The starting design was an 81-residue minibinder with three helices, set against the protein component of ribonuclease P from Flavihumibacter.

Target sequence: MINSLRKSERLKHRKKIDELFKNGKSFTIHPLRIYYKVEMLGPVLTTQPGNANVLEQKSGILTGVGVSKRHFRKAVDRIRIKRLLRESYRTQKHGLTGLVDSLQIRVDLFLIYTGRELPGLDICEKATGQSLEKLQRLLSEKP

Starting binder sequence: DDEDDIDEIMELLEELIDEAEEQGDDELLSQLKTLRSYFILFMFFDGDGDDDEDEEEEEELIALFAALVRAARRRLRRRNQ

Here is the predicted structure of the unmutated complex.
């Protein structure tokens, strides 16, 4: 458990990713570019009996990762970078998930590696940590 | 230096989105946001498969993306005049 990001926490559905990149906000903390989109939960209780609405209205974060196919043409390199990003996020996400739960919002998040060199875990951890810290500040300041 | 075109084009696209929003050009803004989403999904998202396109198809799509972004810049500059 501690070493993996749950599949239910991954942003993989193409329609949700399209919406994120159309209407989300972004910032850069080199070598990462961050896209995020916030959805406010309505006044409806998340425990109401019902169909998909109960699942769709829970607070939480879906997180995806991406790597430039042009910068990294070998699939093994892209897989390695994505694993480093997922691990960096998983080990540092708890402050953000706590904030998201307390605000009763949903966040779709996408971390894009924009560097040209294969990163080590230390670079990914530092940039991810700084990115999550900035996102927490942005979410705390927004109504 | 030619490999920097993606980053430069993405930054230009973000600038053009801001400009279209500022000008109130809702149609162009919607088109630019759609273009951003398609390009990011193509370049950075490995959906279900590992091999979406070969290098030749990738280069063609990048060139199309760059041309569309530059065309949007020309449209915004004509409206600013």
């Amino acid at each position: 458990m501690i070493n993996s990001l749950r599949k239910s926490e991954r942003l993989k559905h193409r329609k949700k990713i399209d919406e994120l990149f159309k209407n989300g906000k972004s910032f850069t903390i080199h070598p990462l570019r961050i896209y995020y989109k916030v959805e406010m939960l309505g006044p409806v209780l998340t425990t109401q009996p019902g169909n998909a609405n109960v699942l769709e209205q829970k607070s939480g974060i879906l997180t995806g990762v991406g790597v430039s196919k042009r910068h990294f043409r070998k699939a093994v390199d892209r897989i390695r970078i994505k694993r480093l990003l997922r691990e960096s996020y998983r080990t540092q996400k708890h402050g953000l998930t706590g904030l998201v739960d307390s605000l009763q919002i949903r966040v779709d998040l996408f971390l894009i590696y924009t560097g040209r060199e294969l990163p080590g875990l230390d670079i990914c951890e530092k940039a991810t940590g700084q990115s999550l810290e900035k996102l927490q500040r942005l979410l705390s300041e927004k109504p | 230096d030619d490999e920097d075109d993606i980053d430069e084009i993405m930054e230009l696209l973000e600038e053009l989105i801001d400009e279209a929003e500022e000008q109130g050009d809702d149609e162009l803004l919607s088109q630019l946001k759609t273009l951003r989403s398609y390009f990011i999904l193509f370049m950075f998202f490995d959906g279900d498969g590992d091999d979406d396109e070969d290098e030749e198809e990738e280069e063609e799509l990048i060139a199309l993306f760059a041309a569309l972004v530059r065309a949007a810049r020309r449209r915004l500059r004509r409206r600013n005049q």

The binder's second helix lay across the target's I17, F21 and Y35 and made backbone hydrogen bonds with its V67 and K69. Acidic side chains on the first helix reached the target's R33, while others, in the loop after the second helix and on the third, met its R70, R73, R78 and K82. Every structure here was computed, as was every verdict on whether a change helped binding; nothing was measured. Each step altered the binder and was compared with the baseline, the best design up to that point.

The first step combined E11M and I62V. E11 had formed a salt bridge with the target's R33, and I62 had rested against its R70. Predicted binding was essentially unchanged, and the starting design remained the baseline. V62 still reached R70, while M11 found no lasting partner. The lost bridge was apparently dispensable, perhaps because the binder's E14 also paired with that arginine.

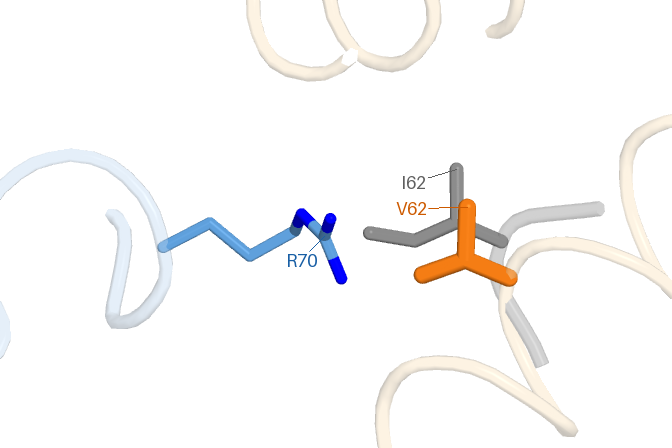
I62V beside the target's R70, with the old side chain in gray, the new one in orange and target residues in blue. These views use one predicted model apiece and draw its polar contacts as dashes; only those that persist from model to model count as bonds in the text.

Next came D4V, E14D and S37K. On the target, D4 had grazed R116, E14 had bonded to R33 and Y35, and S37 had hydrogen-bonded to D18 beside F21. The set was predicted to be harmless but no help, and was not kept. D14 added a hydrogen bond to the target's S26, V4 made a backbone bond to R70, and K37 lay along D18, F21 and K22. Gains may have offset losses, which included the binder's backbone bond from F44 to the target's V67.

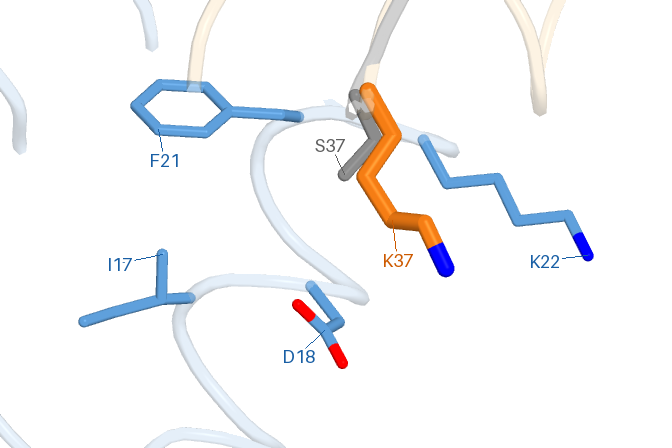
S37K with the target's I17, D18, F21 and K22.

E14D was then paired with I40L. E14 had engaged the target's R33 and Y35, and I40 had sat against its F21 and Y35. Predicted binding was greatly improved, and this design became the baseline. The shorter D14 kept both partners and added the target's S26, while L40 touched the same rings as isoleucine had. Since E14D had brought no net gain in the previous combination, leucine may have fitted those rings better, but neither change was tested alone.

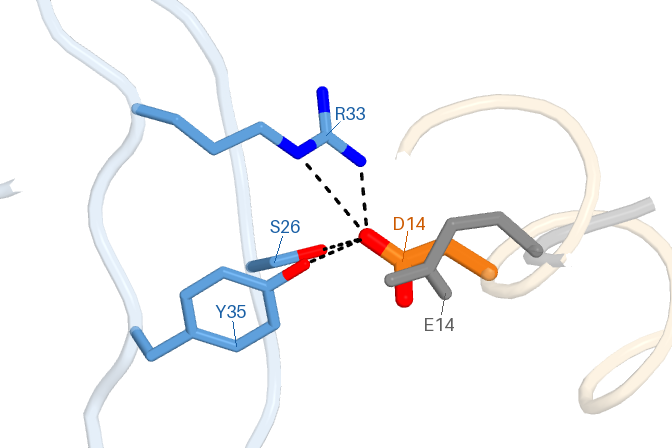
E14D among the target's S26, R33 and Y35.

The following step made D14T and S37P. D14 had linked the target's S26, R33 and Y35, and S37 had bonded to its D18 next to F21 and K22. By the model, this variant was far less likely to bind, and it was dropped. No reliable placement on the target emerged, so new contacts could not be read. Threonine lacks the charge for a salt bridge, and proline tends to break a helix; either could have been responsible.

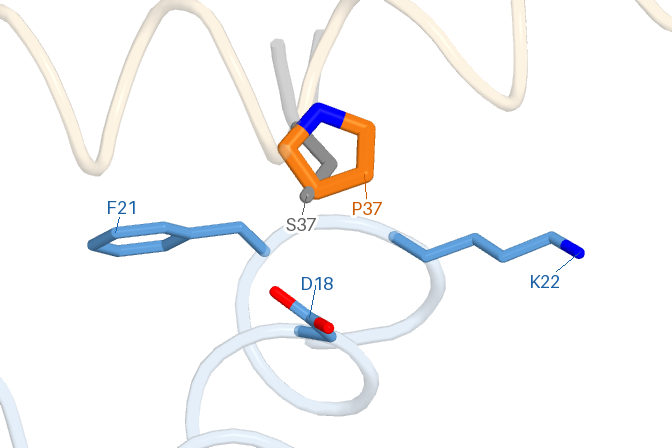
S37P and the target's D18, F21 and K22.

D5A and L40M followed. D5 had only brushed the target's R116, whereas L40 had leaned on its F21 and Y35. The predicted effect was negative, so the baseline stood. A5 made no persistent contact, and M40 met the same rings as before. The contacts explain little, though a flexible methionine may have fitted less snugly, or the lost negative charge may have mattered near so basic a surface.

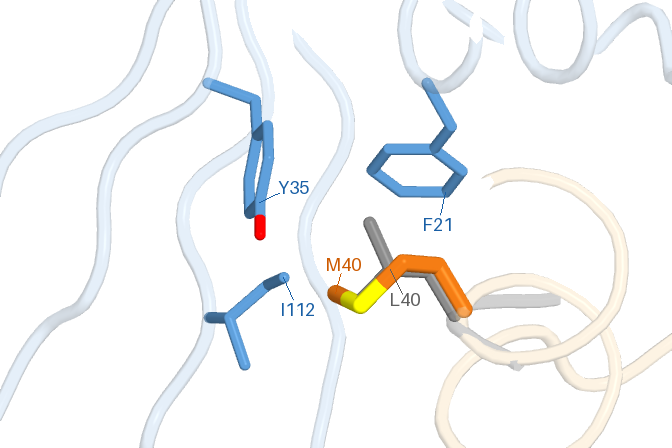
L40M near the target's F21, Y35 and I112.

On the third helix, E59D and I62V shortened two side chains that met the target's R70, one through a salt bridge and one through nonpolar contact. Predicted binding stayed about level, and the pair was not adopted. Both interactions survived, suggesting that the long, mobile arginine could accommodate shorter partners.

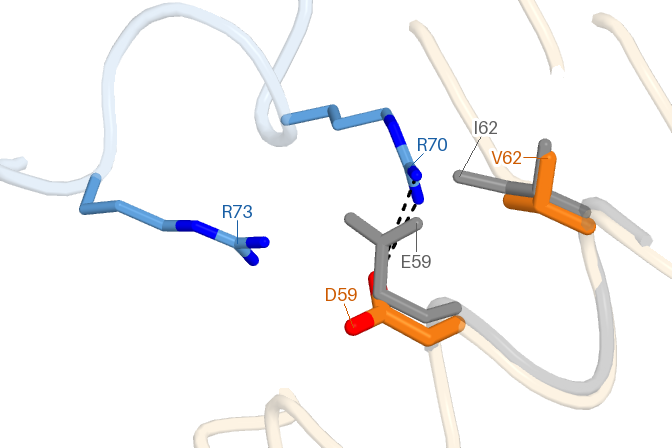
E59D and I62V with the target's R70 and R73.

Another step joined L40Y to E55D. L40 had nestled against the target's F21 and Y35, and E55 had paired with its R73. The variant was predicted to bind much more weakly and was discarded. Yet D55 kept the salt bridge, and Y40 added contact with the target's I112 and a hydrogen bond to its R33. The bulky ring may have shifted the second helix, since the binder's R36 lost its bond to the target's G24 and its L41 lost touch with F21. Extra contacts need not mean a better fit.

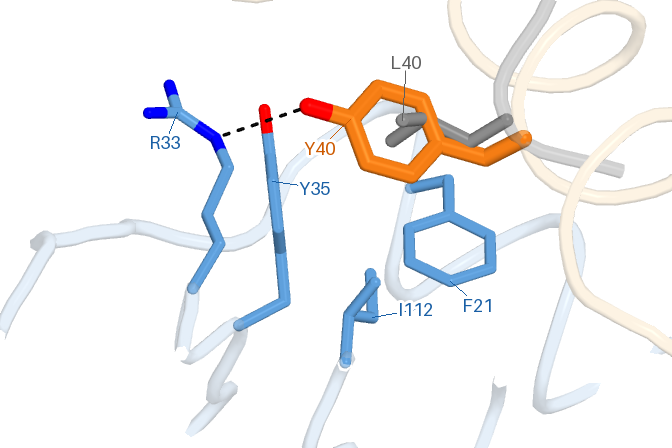
L40Y among the target's F21, R33, Y35 and I112.

Then came D7Y and D46E. D7 had scarcely reached the target's T114, while D46 had formed salt bridges with its K69, R78 and K82. Together they were predicted to be helpful, and both entered the baseline. Y7 settled against the target's S68, H71 and T114, hydrogen-bonding to H71. E46 kept the bridges to R78 and K82 and now lay against K69. The ring plausibly covered surface that aspartate had left unused, although its share cannot be separated from that of E46.

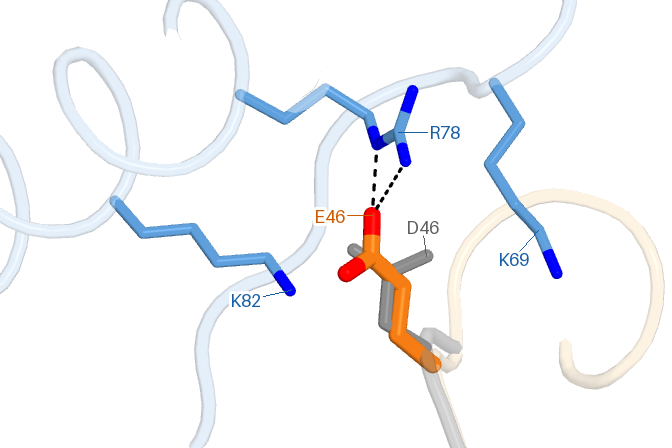
D46E with the target's K69, R78 and K82.

E19Q and F45Y were tried next. E19 had no regular partner, and F45 had rested on the target's R14 and I17. The model predicted little difference in binding, and neither was retained. Q19 stayed clear of the target, while Y45 preserved the ring contacts and made a backbone hydrogen bond to K69. There seemed to be room for the hydroxyl, but no reward.

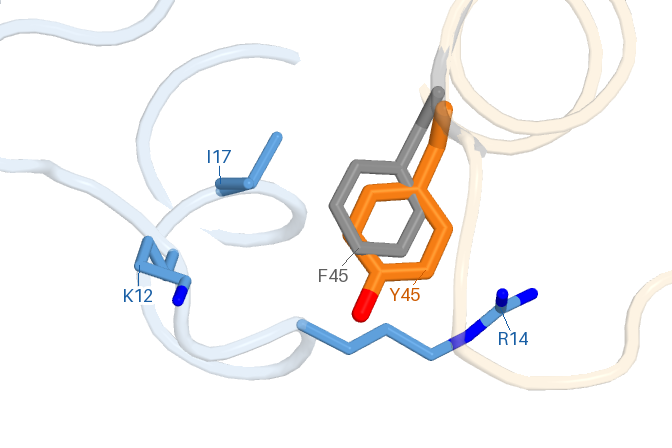
F45Y beside the target's K12, R14 and I17.

K33R and S37K both altered the second helix. The binder's K33 had touched the target's K22 and bonded to its N23, while S37 had bonded to its D18. The predicted effect was neutral, leaving the baseline in place. The new arginine kept only the K22 contact, and K37 stretched along the target's D18, F21 and K22 without serine's hydrogen bonds. Those bonds were apparently replaceable.

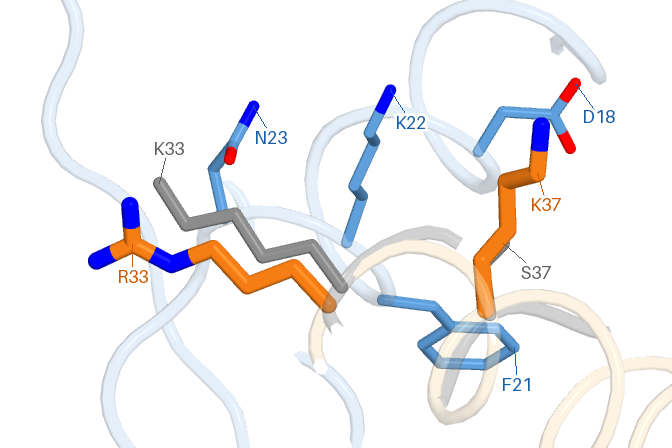
S37K and K33R with the target's D18, F21, K22 and N23.

K33R was also combined with F45Y, replacing the lysine beside the target's K22 and N23 and the ring against its R14 and I17. Predicted binding hardly moved, and the baseline held. As before, the arginine lost the N23 bond and the tyrosine preserved the ring contacts, further evidence that both positions accepted close relatives.

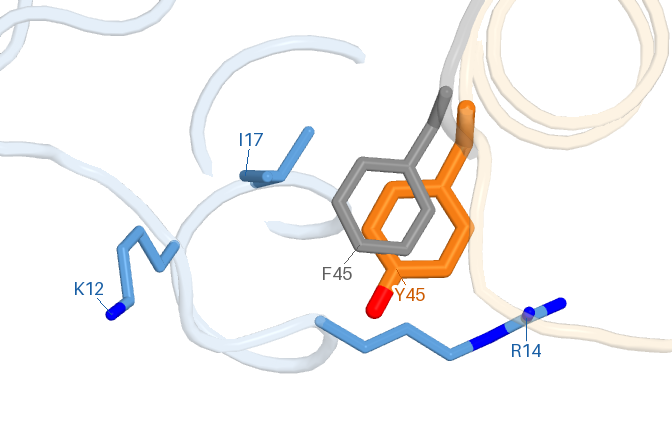
F45Y and the target's K12, R14 and I17.

The next step made D14N, L40F and F44M. On the target, D14 had engaged S26, R33 and Y35, L40 had touched F21 and Y35, and F44 had lain against V67, S68 and I112. Predicted binding was sharply reduced, and the variant was rejected. The model could not settle on a bound arrangement. Removing a charge, enlarging the leucine and losing an aromatic ring were all plausible causes, and could not be told apart.

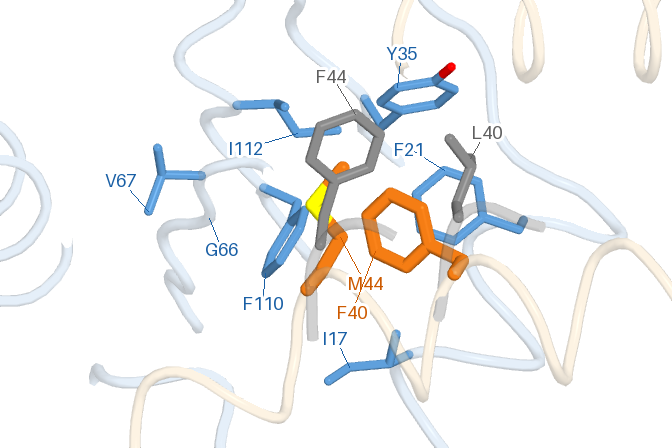
F44M and L40F with the target's I17, F21, Y35, G66, V67, F110 and I112.

D2Q and K33S followed. D2 had made no sustained contact, and K33 had met the target's K22 and N23. These changes were predicted to be harmless, without displacing the baseline. Q2 remained unengaged, while S33 touched the target's K22 and hydrogen-bonded to its backbone. With serine serving as well as lysine or arginine, this position seemed to need neither length nor charge.

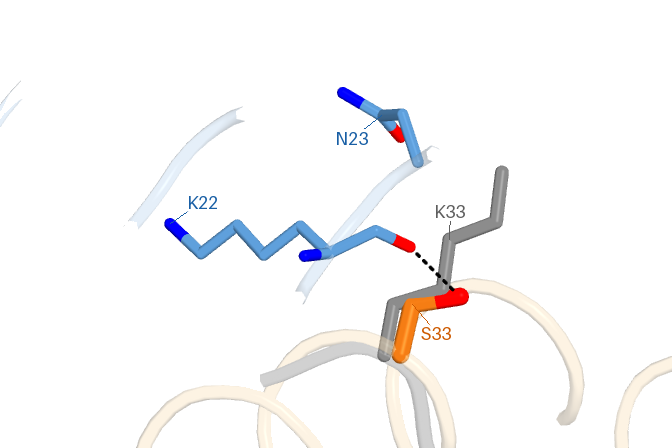
K33S near the target's K22 and N23.

I6V, E11Y and M43A came together. I6 had contacted the target's R70 and H71, E11 had skimmed its T28 and R33, and M43 had touched R70 while bonding backbone to backbone with K69. The design was predicted to bind more tightly and became the baseline. V6 retained R70, Y11 lay against the target's R33, and A43 kept the backbone bond, which needs no particular side chain. The binder's Y7 also gained hydrogen bonds to the backbone of the target's Y113 and G115. Smaller side chains may have let the first helix seat better, though no single change can take the credit.

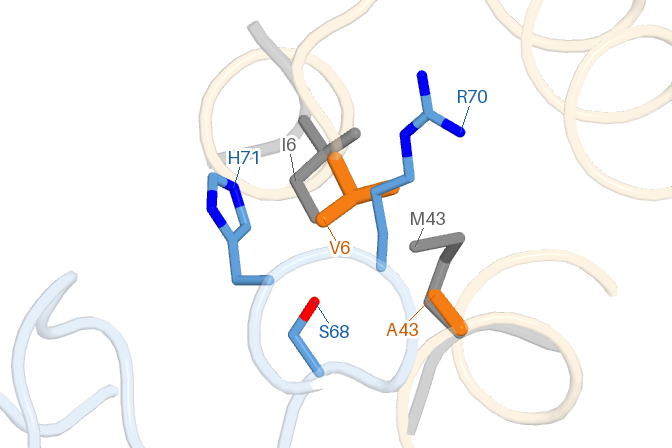
M43A and I6V with the target's S68, R70 and H71.

S37K was next paired with D54S. S37 had hydrogen-bonded to the target's D18, and D54 had no consistent partner. Predicted binding was about the same, so neither was carried forward. K37 again ran along the target's D18, F21 and K22, probably tolerated because lysine is flexible and suits a helix. S54 stayed out of the interface.

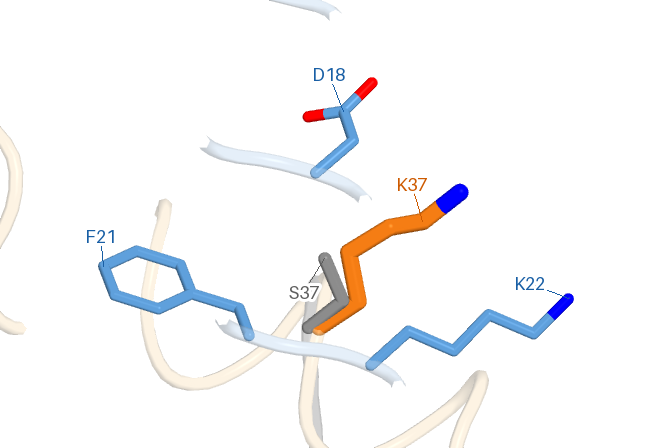
S37K against the target's D18, F21 and K22.

D4V and L61T replaced residues that had no stable contact with the target in this baseline. Their predicted effect was negligible, and they were set aside. Neither new side chain engaged the target, which probably explains the indifference.

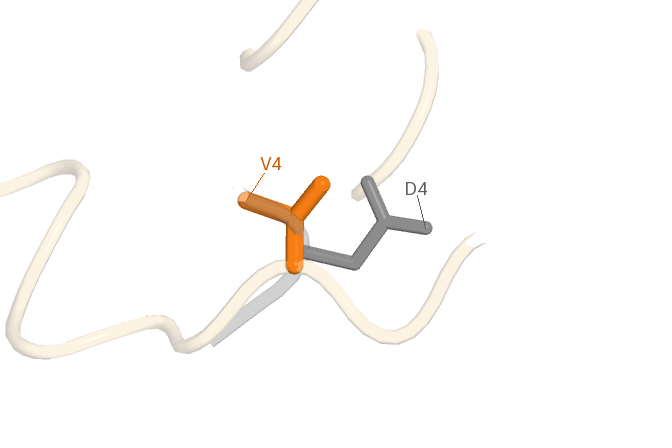
D4V, with no target residue close enough to be drawn.

R36M was then combined with S37Y. R36 had hydrogen-bonded to the backbone of the target's F21, K22 and G24 and leaned on its Y35, while S37 had bonded to its D18. The pair was predicted to be very harmful and was not kept. M36 made only glancing contact with Y35, whereas Y37 still bonded to D18 and touched F21 and K22. Loss of the arginine's hydrogen bonds, which methionine cannot supply, was the likelier cause, though crowding by tyrosine could not be excluded.

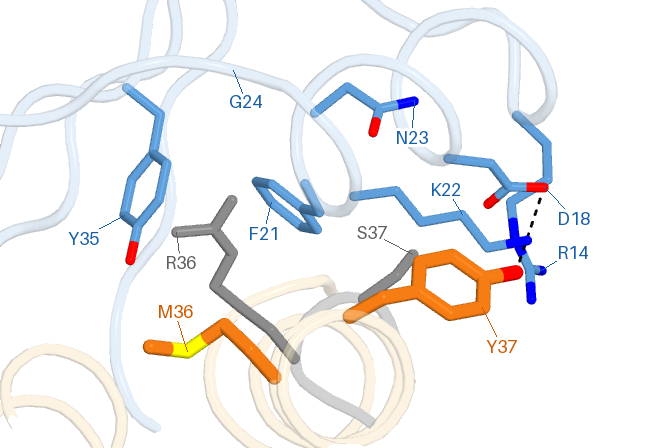
S37Y and R36M among the target's R14, D18, F21, K22, N23, G24 and Y35.

The best design overall carried I6V, D7Y, E11Y, E14D, I40L, M43A and D46E. It had a confidently modelled interface and was predicted to bind far more tightly than the start.

Final binder sequence: DDEDDVYEIMYLLDELIDEAEEQGDDELLSQLKTLRSYFLLFAFFEGDGDDDEDEEEEEELIALFAALVRAARRRLRRRNQ

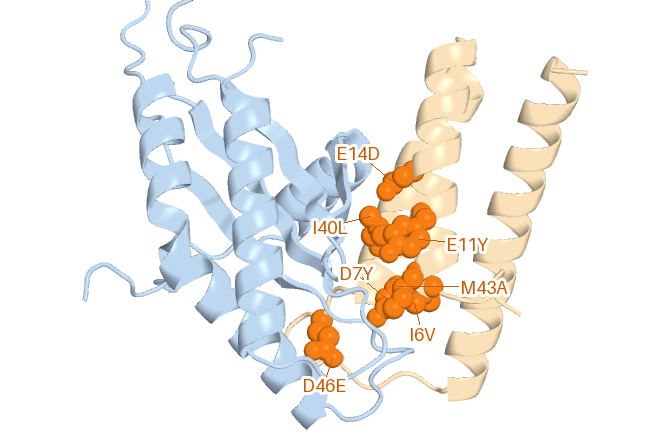
The whole final complex, with the target in pale blue, the binder in pale orange and side chains that differ from the start as orange spheres.

For this target, the predictions favored a nonpolar center on the binder's second helix and adjoining loop: leucine at 40 against the target's F21 and Y35, L41 against its I17 and F21, and aromatic rings at 44 and 45 against its I112 and I17. Binder positions 42 to 44 supplied backbone bonds to the target's V67 and K69, with alanine sufficient at 43.

Around that center, the predictions favored aspartate at binder position 14 for the target's S26, R33 and Y35, arginine at 36 for its backbone around K22, and tyrosines at 7 and 11 for its H71 and T114 region and its R33. Acidic side chains at binder positions 46, 58 and 59 complemented the target's R78, K82, R73 and R70. Binder position 33 was permissive, 37 accepted serine or lysine, and 62 accepted isoleucine or valine.

The binder changes to avoid, each seen only in combination, were methionine or an aromatic ring at 40, a neutral residue at 14, proline or tyrosine at 37, and the loss of R36 or F44.